Nanobody design against PTS galactitol transporter subunit IIB

The target is PTS galactitol transporter subunit IIB: MAKKRVLVACGTSIATATHAANSVQDLAKDAGIEIETAQCKAAEIHGKIQTYSPHVIIAMTPVPDDLGVPTFNGVAFLSGIGLDQLKADILEELKKE

The starting nanobody, numbered sequentially along its chain: QVQLQESGGGLVQAGGSLRLSCAASGYSGSFDLMGWYRQAPGKEREFVAAISVDGSTGYADSVKGRFTISRDNAKNTVYLQMNSLKPEDTAVYYCAASRGYSIFKGMYWGQGTQVTVSS

Co-folded model of the target and the binder:
Amino acid sequence: MAKKRVLVACGTSIATATHAANSVQDLAKDAGIEIETAQCKAAEIHGKIQTYSPHVIIAMTPVPDDLGVPTFNGVAFLSGIGLDQLKADILEELKKE
Amino acid sequence: QVQLQESGGGLVQAGGSLRLSCAASGYSGSFDLMGWYRQAPGKEREFVAAISVDGSTGYADSVKGRFTISRDNAKNTVYLQMNSLKPEDTAVYYCAASRGYSIFKGMYWGQGTQVTVSS
Repeated sequence: MAKKRVLVACGTSIATATHAANSVQDLAKDAGIEIETAQCKAAEIHGKIQTYSPHVIIAMTPVPDDLGVPTFNGVAFLSGIGLDQLKADILEELKKE
Repeated sequence: QVQLQESGGGLVQAGGSLRLSCAASGYSGSFDLMGWYRQAPGKEREFVAAISVDGSTGYADSVKGRFTISRDNAKNTVYLQMNSLKPEDTAVYYCAASRGYSIFKGMYWGQGTQVTVSS
């Protein structure tokens, strides 16, 4: 079972990024998928992609288009709006080889 | 061509209120999601509030209980009622609209409106 790497990109709130990372960990755990998570500021995202090689990015603030990694808008973890769809989309990506 | 135009920003004393509006033009349907972000000097843009086409709302913890988002789907317009304003709320407020919930594709942004809260 290969671990997927999930990168959470945040603005100025560490608590917001930690909440999203915990939510993705819970989502993966409920689906029987092991993942690891890391966090970075949105301004550092290009460098972090190079060093961490994430399979999925969850962005809590706008990030550049076309990062070369599947990227999801994680605001639903805060707002609750569209959360079921966000979870389903993330899980679909995590299940890919 | 979709355009979002914010209005209602300005200078207000702490404890005061402001109401922001954002009208979308150049789109004939309703956006699935409309909302507000803000950016203070030297900081990254952050989520404030969102409202779905069906009226469901969500807020950042820092604004819960003080800010209220609403929308008029017929006018493609979203509003942000900001009460009990604090100096920490000082920022450029950006309107956002999208045709989806989980990806950034199809997300549109306004030009921003300045809100300044003085003590």

Every structure and binding effect described here is computed rather than measured.

1. If we change the binder's Ser52 to Asp and Phe104 to Pro, does it hold the target any differently? Not really; predicted binding is similar, and the starting design remains the current lead. In CDR2, Asp52 settles against target Ile81. In CDR3, the compact proline reaches target Thr71 and keeps Phe72, but gives up Ala59, Thr61, Pro62 and Asn73.

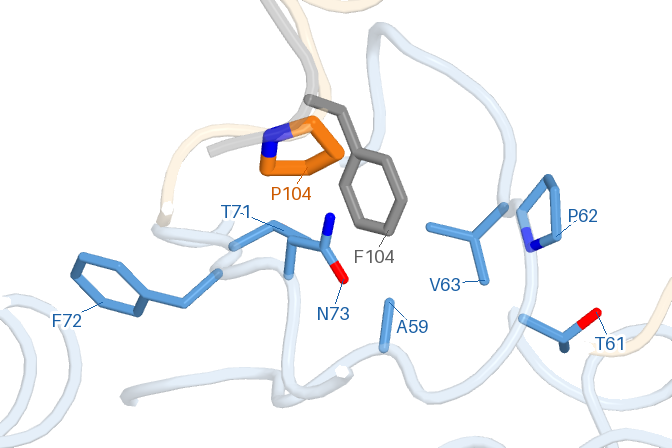
Phe104 to Pro, with the old side chain gray, the new one orange, and target residues including Pro62, Thr71 and Phe72 blue. These views use one predicted model apiece and draw its polar contacts as dashes; only those that persist from model to model count as bonds in the text.

2. Consider Ala50 to Met, Thr57 to Ile and Phe104 to Leu. Do they raise, lower or preserve binding? They roughly preserve it in the model, and are not kept. Met50 and binder Ser56 gain contact with target Ile81, perhaps offsetting the narrower reach of Leu104, which meets only target Thr71 and Asn73.

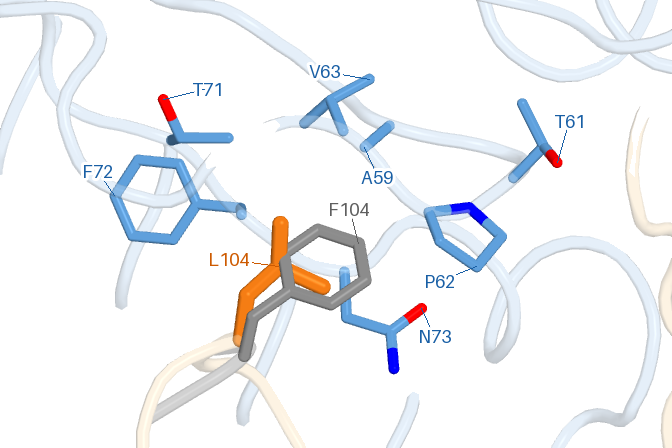
Phe104 to Leu, with target Pro62, Thr71 and Asn73.

3. Can Ser28 to Thr, Ser52 to Asp and Phe104 to Trp be regarded as beneficial? Yes, predicted binding improves, and this variant becomes the current lead. Tryptophan's larger ring adds target Met60 and Val75, and its NH, which phenylalanine lacks, allows a hydrogen bond to the target's Ala59 backbone. This plausibly outweighs reduced contact with target Phe72. Thr28 makes no lasting contact, but Asp52 rests on target Ile81 and may share the credit.

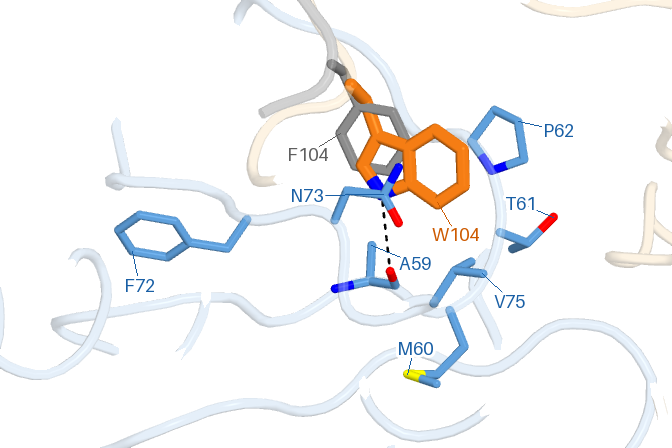
Phe104 to Trp, with target Ala59, Met60 and Val75.

4. Does the variant with Ile103 to Leu, Trp104 to Ile and Lys105 to Ser represent an improvement? No, a predicted regression. Leu103 meets target Phe72, while Ser105 has no stable partner. Ile104 shifts toward target Val63 and Asp65 and pairs backbones with Thr71, apparently a poor exchange for tryptophan's hold on target residues 59 to 62.

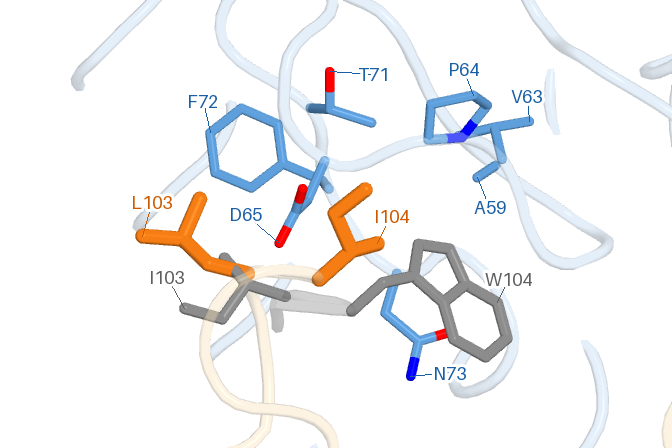
Trp104 to Ile and Ile103 to Leu, with target Asp65, Thr71 and Phe72.

5. Do Ser56 to Arg and Trp104 to Ile strengthen or weaken the complex? They are predicted to weaken it. Arg56, like serine, only grazes target Ile81. Ile104 again forfeits the hydrogen bond to target Ala59 and much of the ring's packing, the likelier cause, despite added framework contacts.

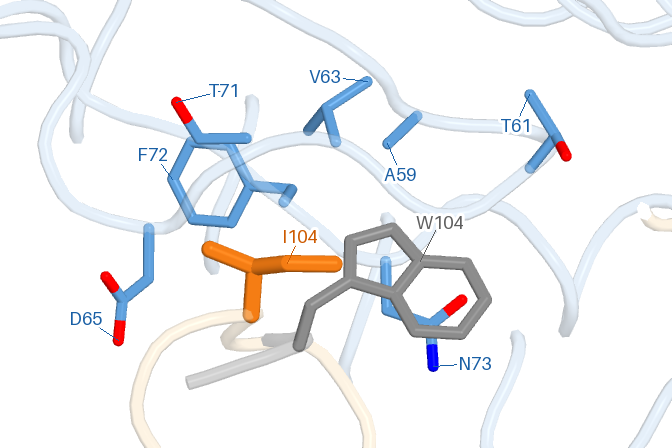
Trp104 to Ile, with target Ala59, Asp65 and Asn73.

6. If we change Ser56 to Tyr and Thr57 to Val, does the binder hold on any differently? Yes, its computed hold loosens. Both positions skim target Ile81 before and after, so the contacts do not explain the decline.

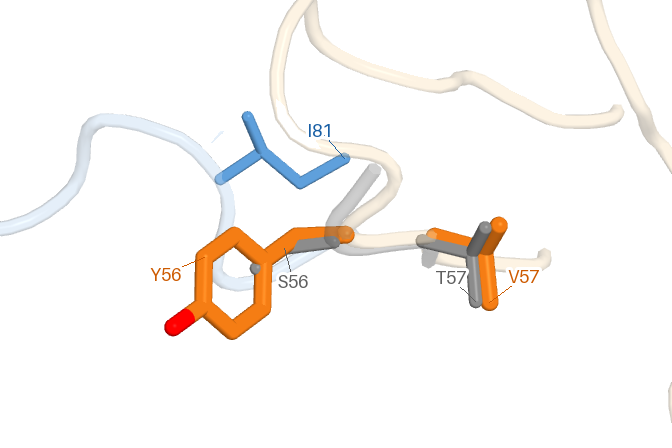
Thr57 to Val and Ser56 to Tyr, with target Ile81.

7. Consider Ser102 to Asn and Gly106 to Asp. Do they raise, lower or preserve binding? They raise predicted binding, and both enter the current lead. Asn102 keeps the backbone pairing with target Asn73 and trades a hydrogen bond to target Asp89 for one to the Gly82 backbone. Binder Glu44 also gains target Thr61. Asp106 has no persistent contact, though an indirect contribution is possible.

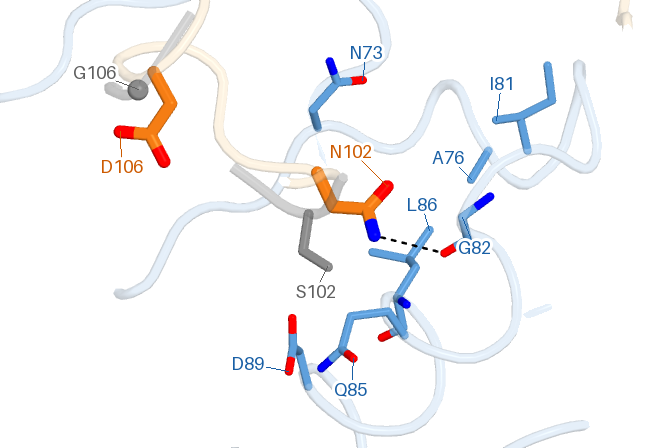
Ser102 to Asn and Gly106 to Asp, with target Asn73, Gly82 and Asp89.

8. Can Asn102 to Ser and Trp104 to Phe be considered beneficial? No, they are strongly detrimental in the model. Ser102 bonds to target Asp89 again but leaves Gly82 and Leu86. Phe104 loses hydrogen bonds to the target backbone at Ala59 and Thr61, plus contact with Met60 and Val75. Since serine served in earlier leads, the missing tryptophan is the stronger suspect.

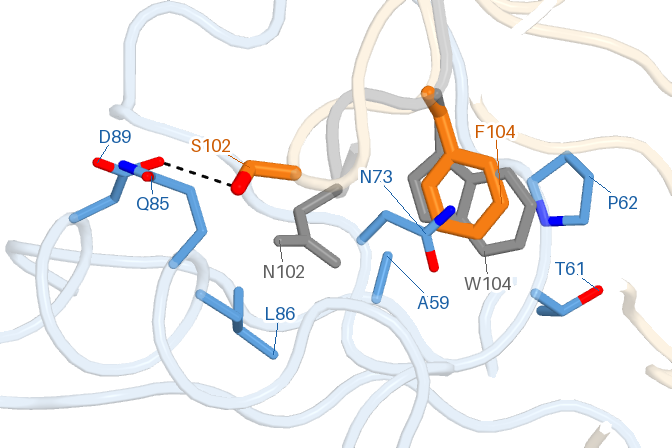
Trp104 to Phe and Asn102 to Ser, with target Ala59, Thr61 and Asp89.

9. Do Ile51 to Arg and Ile103 to Met represent an improvement? No; predicted binding is about level, and the current lead stands. Met103 lies against target Phe72 as isoleucine does, suggesting that either hydrophobic chain serves, and Arg51 stays peripheral. Binder Leu33 gains target Ile81, while binder Lys105 loses target Asp65.

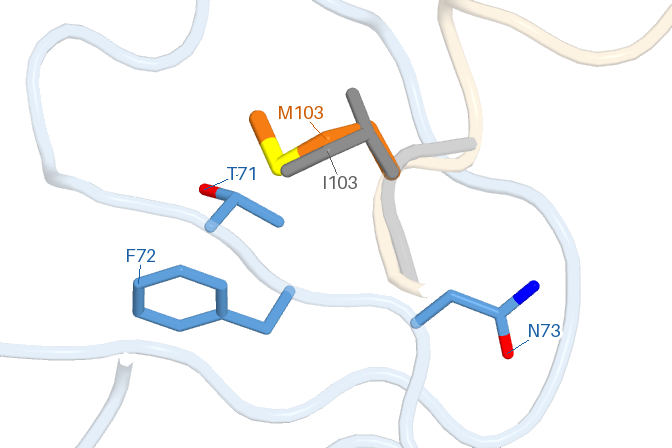
Ile103 to Met, with target Thr71, Phe72 and Asn73.

10. Do Leu33 to Ile, Trp104 to Ile and Lys105 to Glu strengthen or weaken the complex? They greatly weaken it in the prediction, leaving no reliable arrangement to inspect. Removing tryptophan and putting a negative charge where lysine meets the target's acidic Asp65 could both contribute.

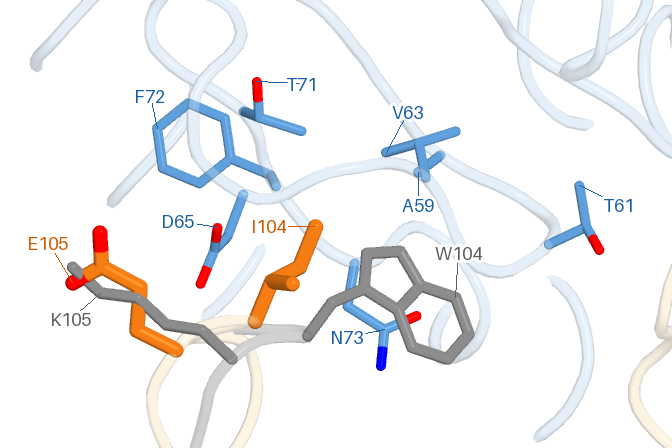
Trp104 to Ile and Lys105 to Glu, with target Ala59, Thr61 and Asp65.

11. With Ala50 to Val, Gly58 to Leu and Asn102 to Gly, does the binder hold on any differently? Yes, its predicted hold falls sharply, and its placement becomes uncertain. Gly102 has no side chain to lay against target Leu86 and may loosen the loop, while the bulkier CDR2 residues might crowd target Ile81.

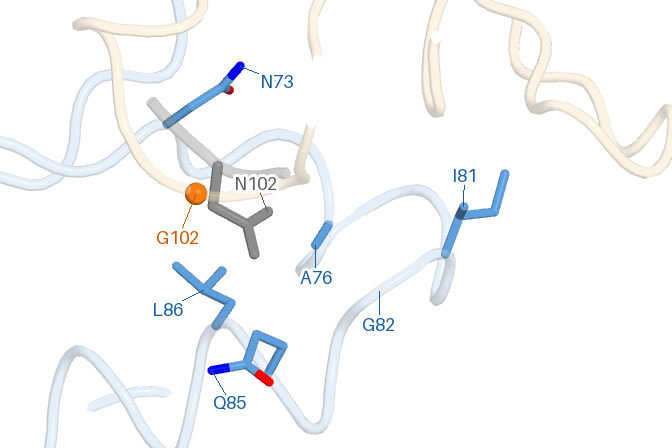
Asn102 to Gly, with target Asn73, Gly82 and Leu86.

12. Consider Tyr59 to Phe, Tyr101 to Arg and Trp104 to Tyr. Do they raise, lower or preserve binding? They lower computed binding greatly. Arg101 abandons target Ile81 and Gly82, a surface that probably suits a flat ring better than a flexible, charged chain. Tyr104 keeps both hydrogen bonds to the target backbone and adds one to Asn73, yet misses Met60 and Val75. Either loss could matter; binder position 59 stays marginal.

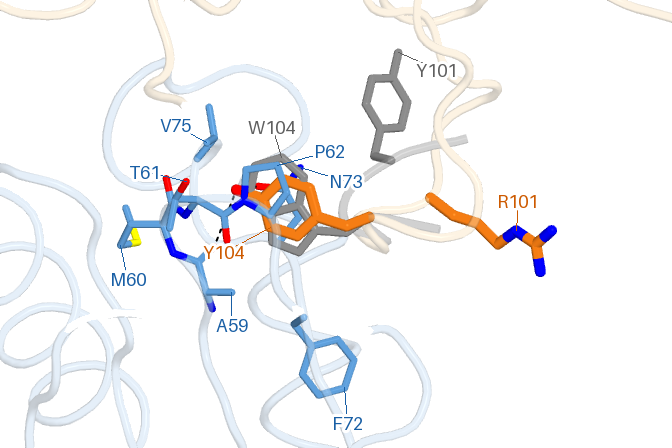
Trp104 to Tyr and Tyr101 to Arg, with target Met60, Asn73 and Val75.

13. Can Asn102 to Ser, Ile103 to His and Lys105 to Arg be regarded as beneficial? Yes, they benefit predicted binding, and all join the current lead. Ser102 exchanges the hydrogen bond to target Gly82 for one to Asp89. The polar ring of His103 stays against target Phe72, and the residue adds a hydrogen bond to the target's Thr71 backbone, a plausible source of the gain. Arg105 only brushes target Asp65, and binder Ala50 closes on target Ile81.

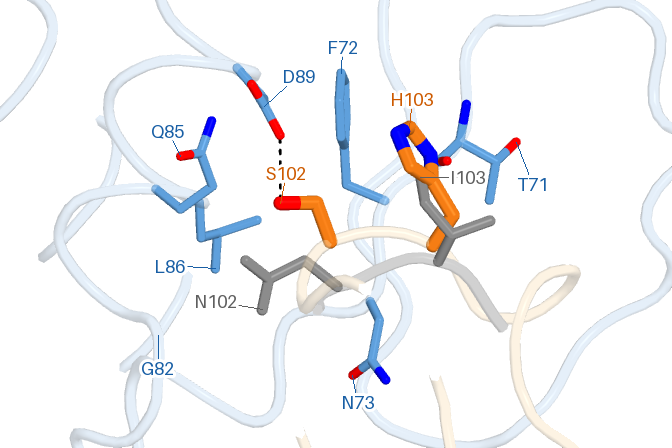
Asn102 to Ser and Ile103 to His, with target Thr71, Phe72 and Asp89.

14. Is the variant with Ala50 to Gly, Asp52 to Arg and Met107 to Asp an improvement? No, a large predicted regression, with no trustworthy binding geometry. Ala50 and Asp52 both touch target Ile81 in the current lead, so shrinking one and enlarging the other may spoil that fit. The new charge at 107 could also contribute.

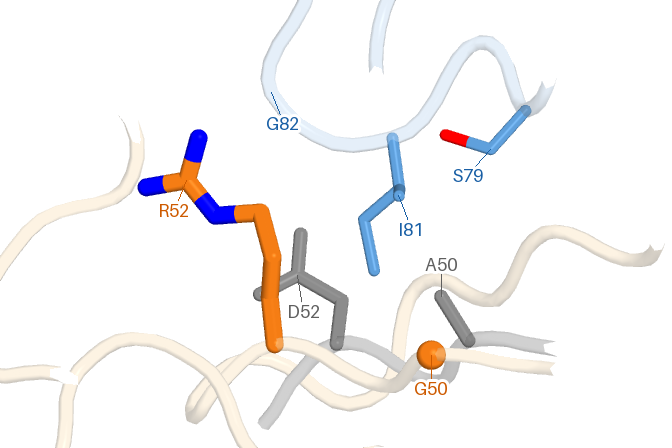
Asp52 to Arg and Ala50 to Gly, with target Ser79, Ile81 and Gly82.

15. Do Leu33 to Ile, Ser56 to Trp and Tyr101 to Asn strengthen or weaken the complex? They weaken the modelled complex severely. Positions 33 and 56 meet target Ile81 much as before, but the small, polar Asn101 loses target Ile81, Gly82 and Gln85. That points to the missing tyrosine ring.

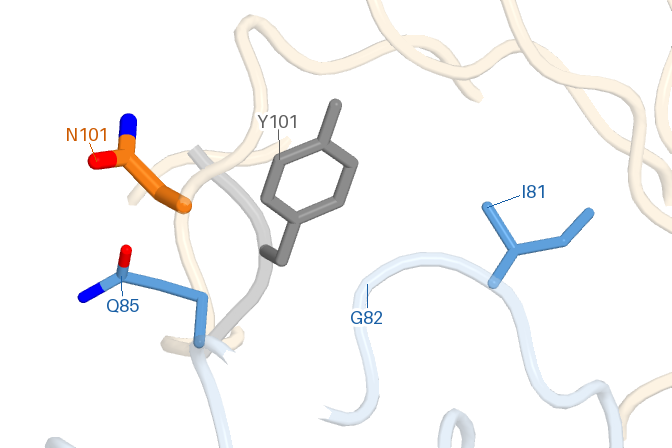
Tyr101 to Asn, with target Ile81, Gly82 and Gln85.

16. If we change Asp52 to Trp, Tyr101 to Leu and Trp104 to Phe, does the hold differ? Yes, it is predicted to be far weaker, and the binder cannot be placed with confidence. Losing Tyr101's ring and Trp104's hydrogen bonds together is a likely reason, though added bulk beside target Ile81 may also hurt.

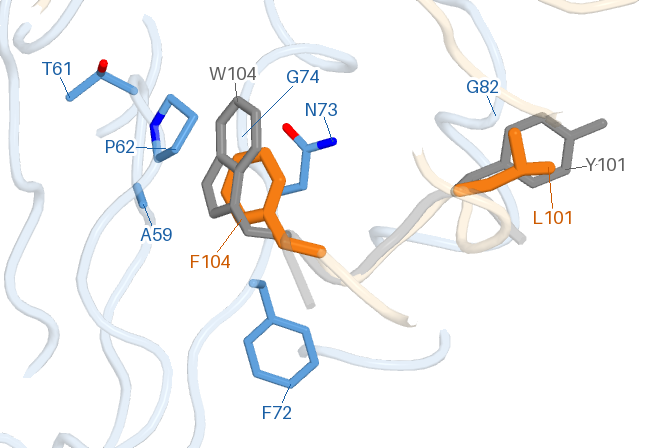
Trp104 to Phe and Tyr101 to Leu, with target Ala59, Thr61 and Gly82.

17. Consider Thr57 to Gly, Gly58 to Lys and Ser102 to His. Do they raise, lower or preserve binding? They lower predicted binding steeply, leaving the new contacts uncertain. Histidine may be too large for serine's place beside target Leu86 and Asp89, and Lys58 may crowd target Ser79 and Ile81.

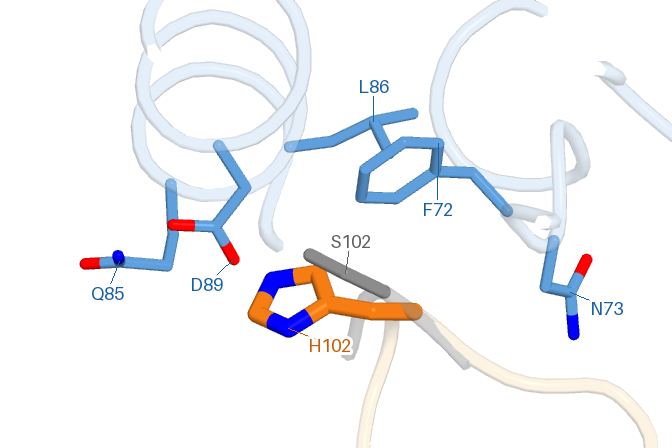
Ser102 to His, with target Asn73, Leu86 and Asp89.

18. Can His103 to Leu, Trp104 to Ile and Arg105 to Ser be called beneficial? No, they are highly detrimental to computed binding. Leu103 keeps target Phe72 but loses the bond to Thr71, and Ile104 loses the bonds to target Ala59 and Thr61. With Ser105 still at the fringe, the probable cost is replacing hydrogen-bonding rings with aliphatic chains.

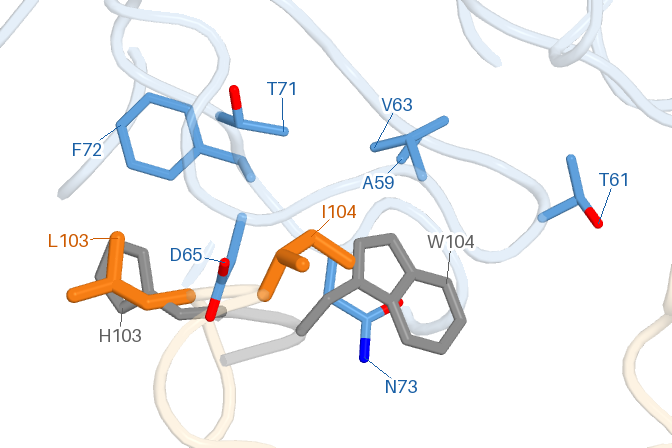
Trp104 to Ile and His103 to Leu, with target Ala59, Thr61 and Thr71.

The best design overall is variant 13: QVQLQESGGGLVQAGGSLRLSCAASGYTGSFDLMGWYRQAPGKEREFVAAIDVDGSTGYADSVKGRFTISRDNAKNTVYLQMNSLKPEDTAVYYCAASRGYSHWRDMYWGQGTQVTVSS

It carries Ser28 to Thr, Ser52 to Asp, Ile103 to His, Phe104 to Trp, Lys105 to Arg and Gly106 to Asp. Its predicted binding is far better than the starting design's, and its interface is modelled with confidence.

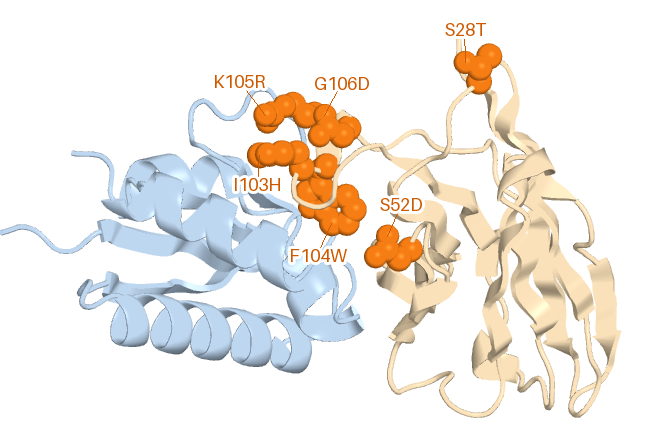
The whole final complex, with the target pale blue, the binder pale orange, and side chains that differ from the start as orange spheres.

Against this target, the predictions favor an interface carried by binder residues 101 to 104. They prefer tyrosine at 101, lying over target Ile81, Gly82 and Gln85, and a small polar residue, serine or asparagine, at 102, whose backbone pairs with target Asn73. Position 103 tolerates isoleucine or methionine against target Phe72, while histidine adds a hydrogen bond. At 104 they favor tryptophan, which combines broad packing with bonds to the target's Ala59 and Thr61 backbone.

Around this core, binder Leu33, Ala50 and Asp52 gather on target Ile81. Framework residues 43 to 45, Phe47 and Trp109 add contacts, though their importance is untested. The predictions disfavor replacing Tyr101 or Trp104 and show no gain from bulk at 56. Glycine or histidine at 102, large residues at 52 or 58, and glutamate at 105 also look best avoided, although each appears only alongside other substitutions.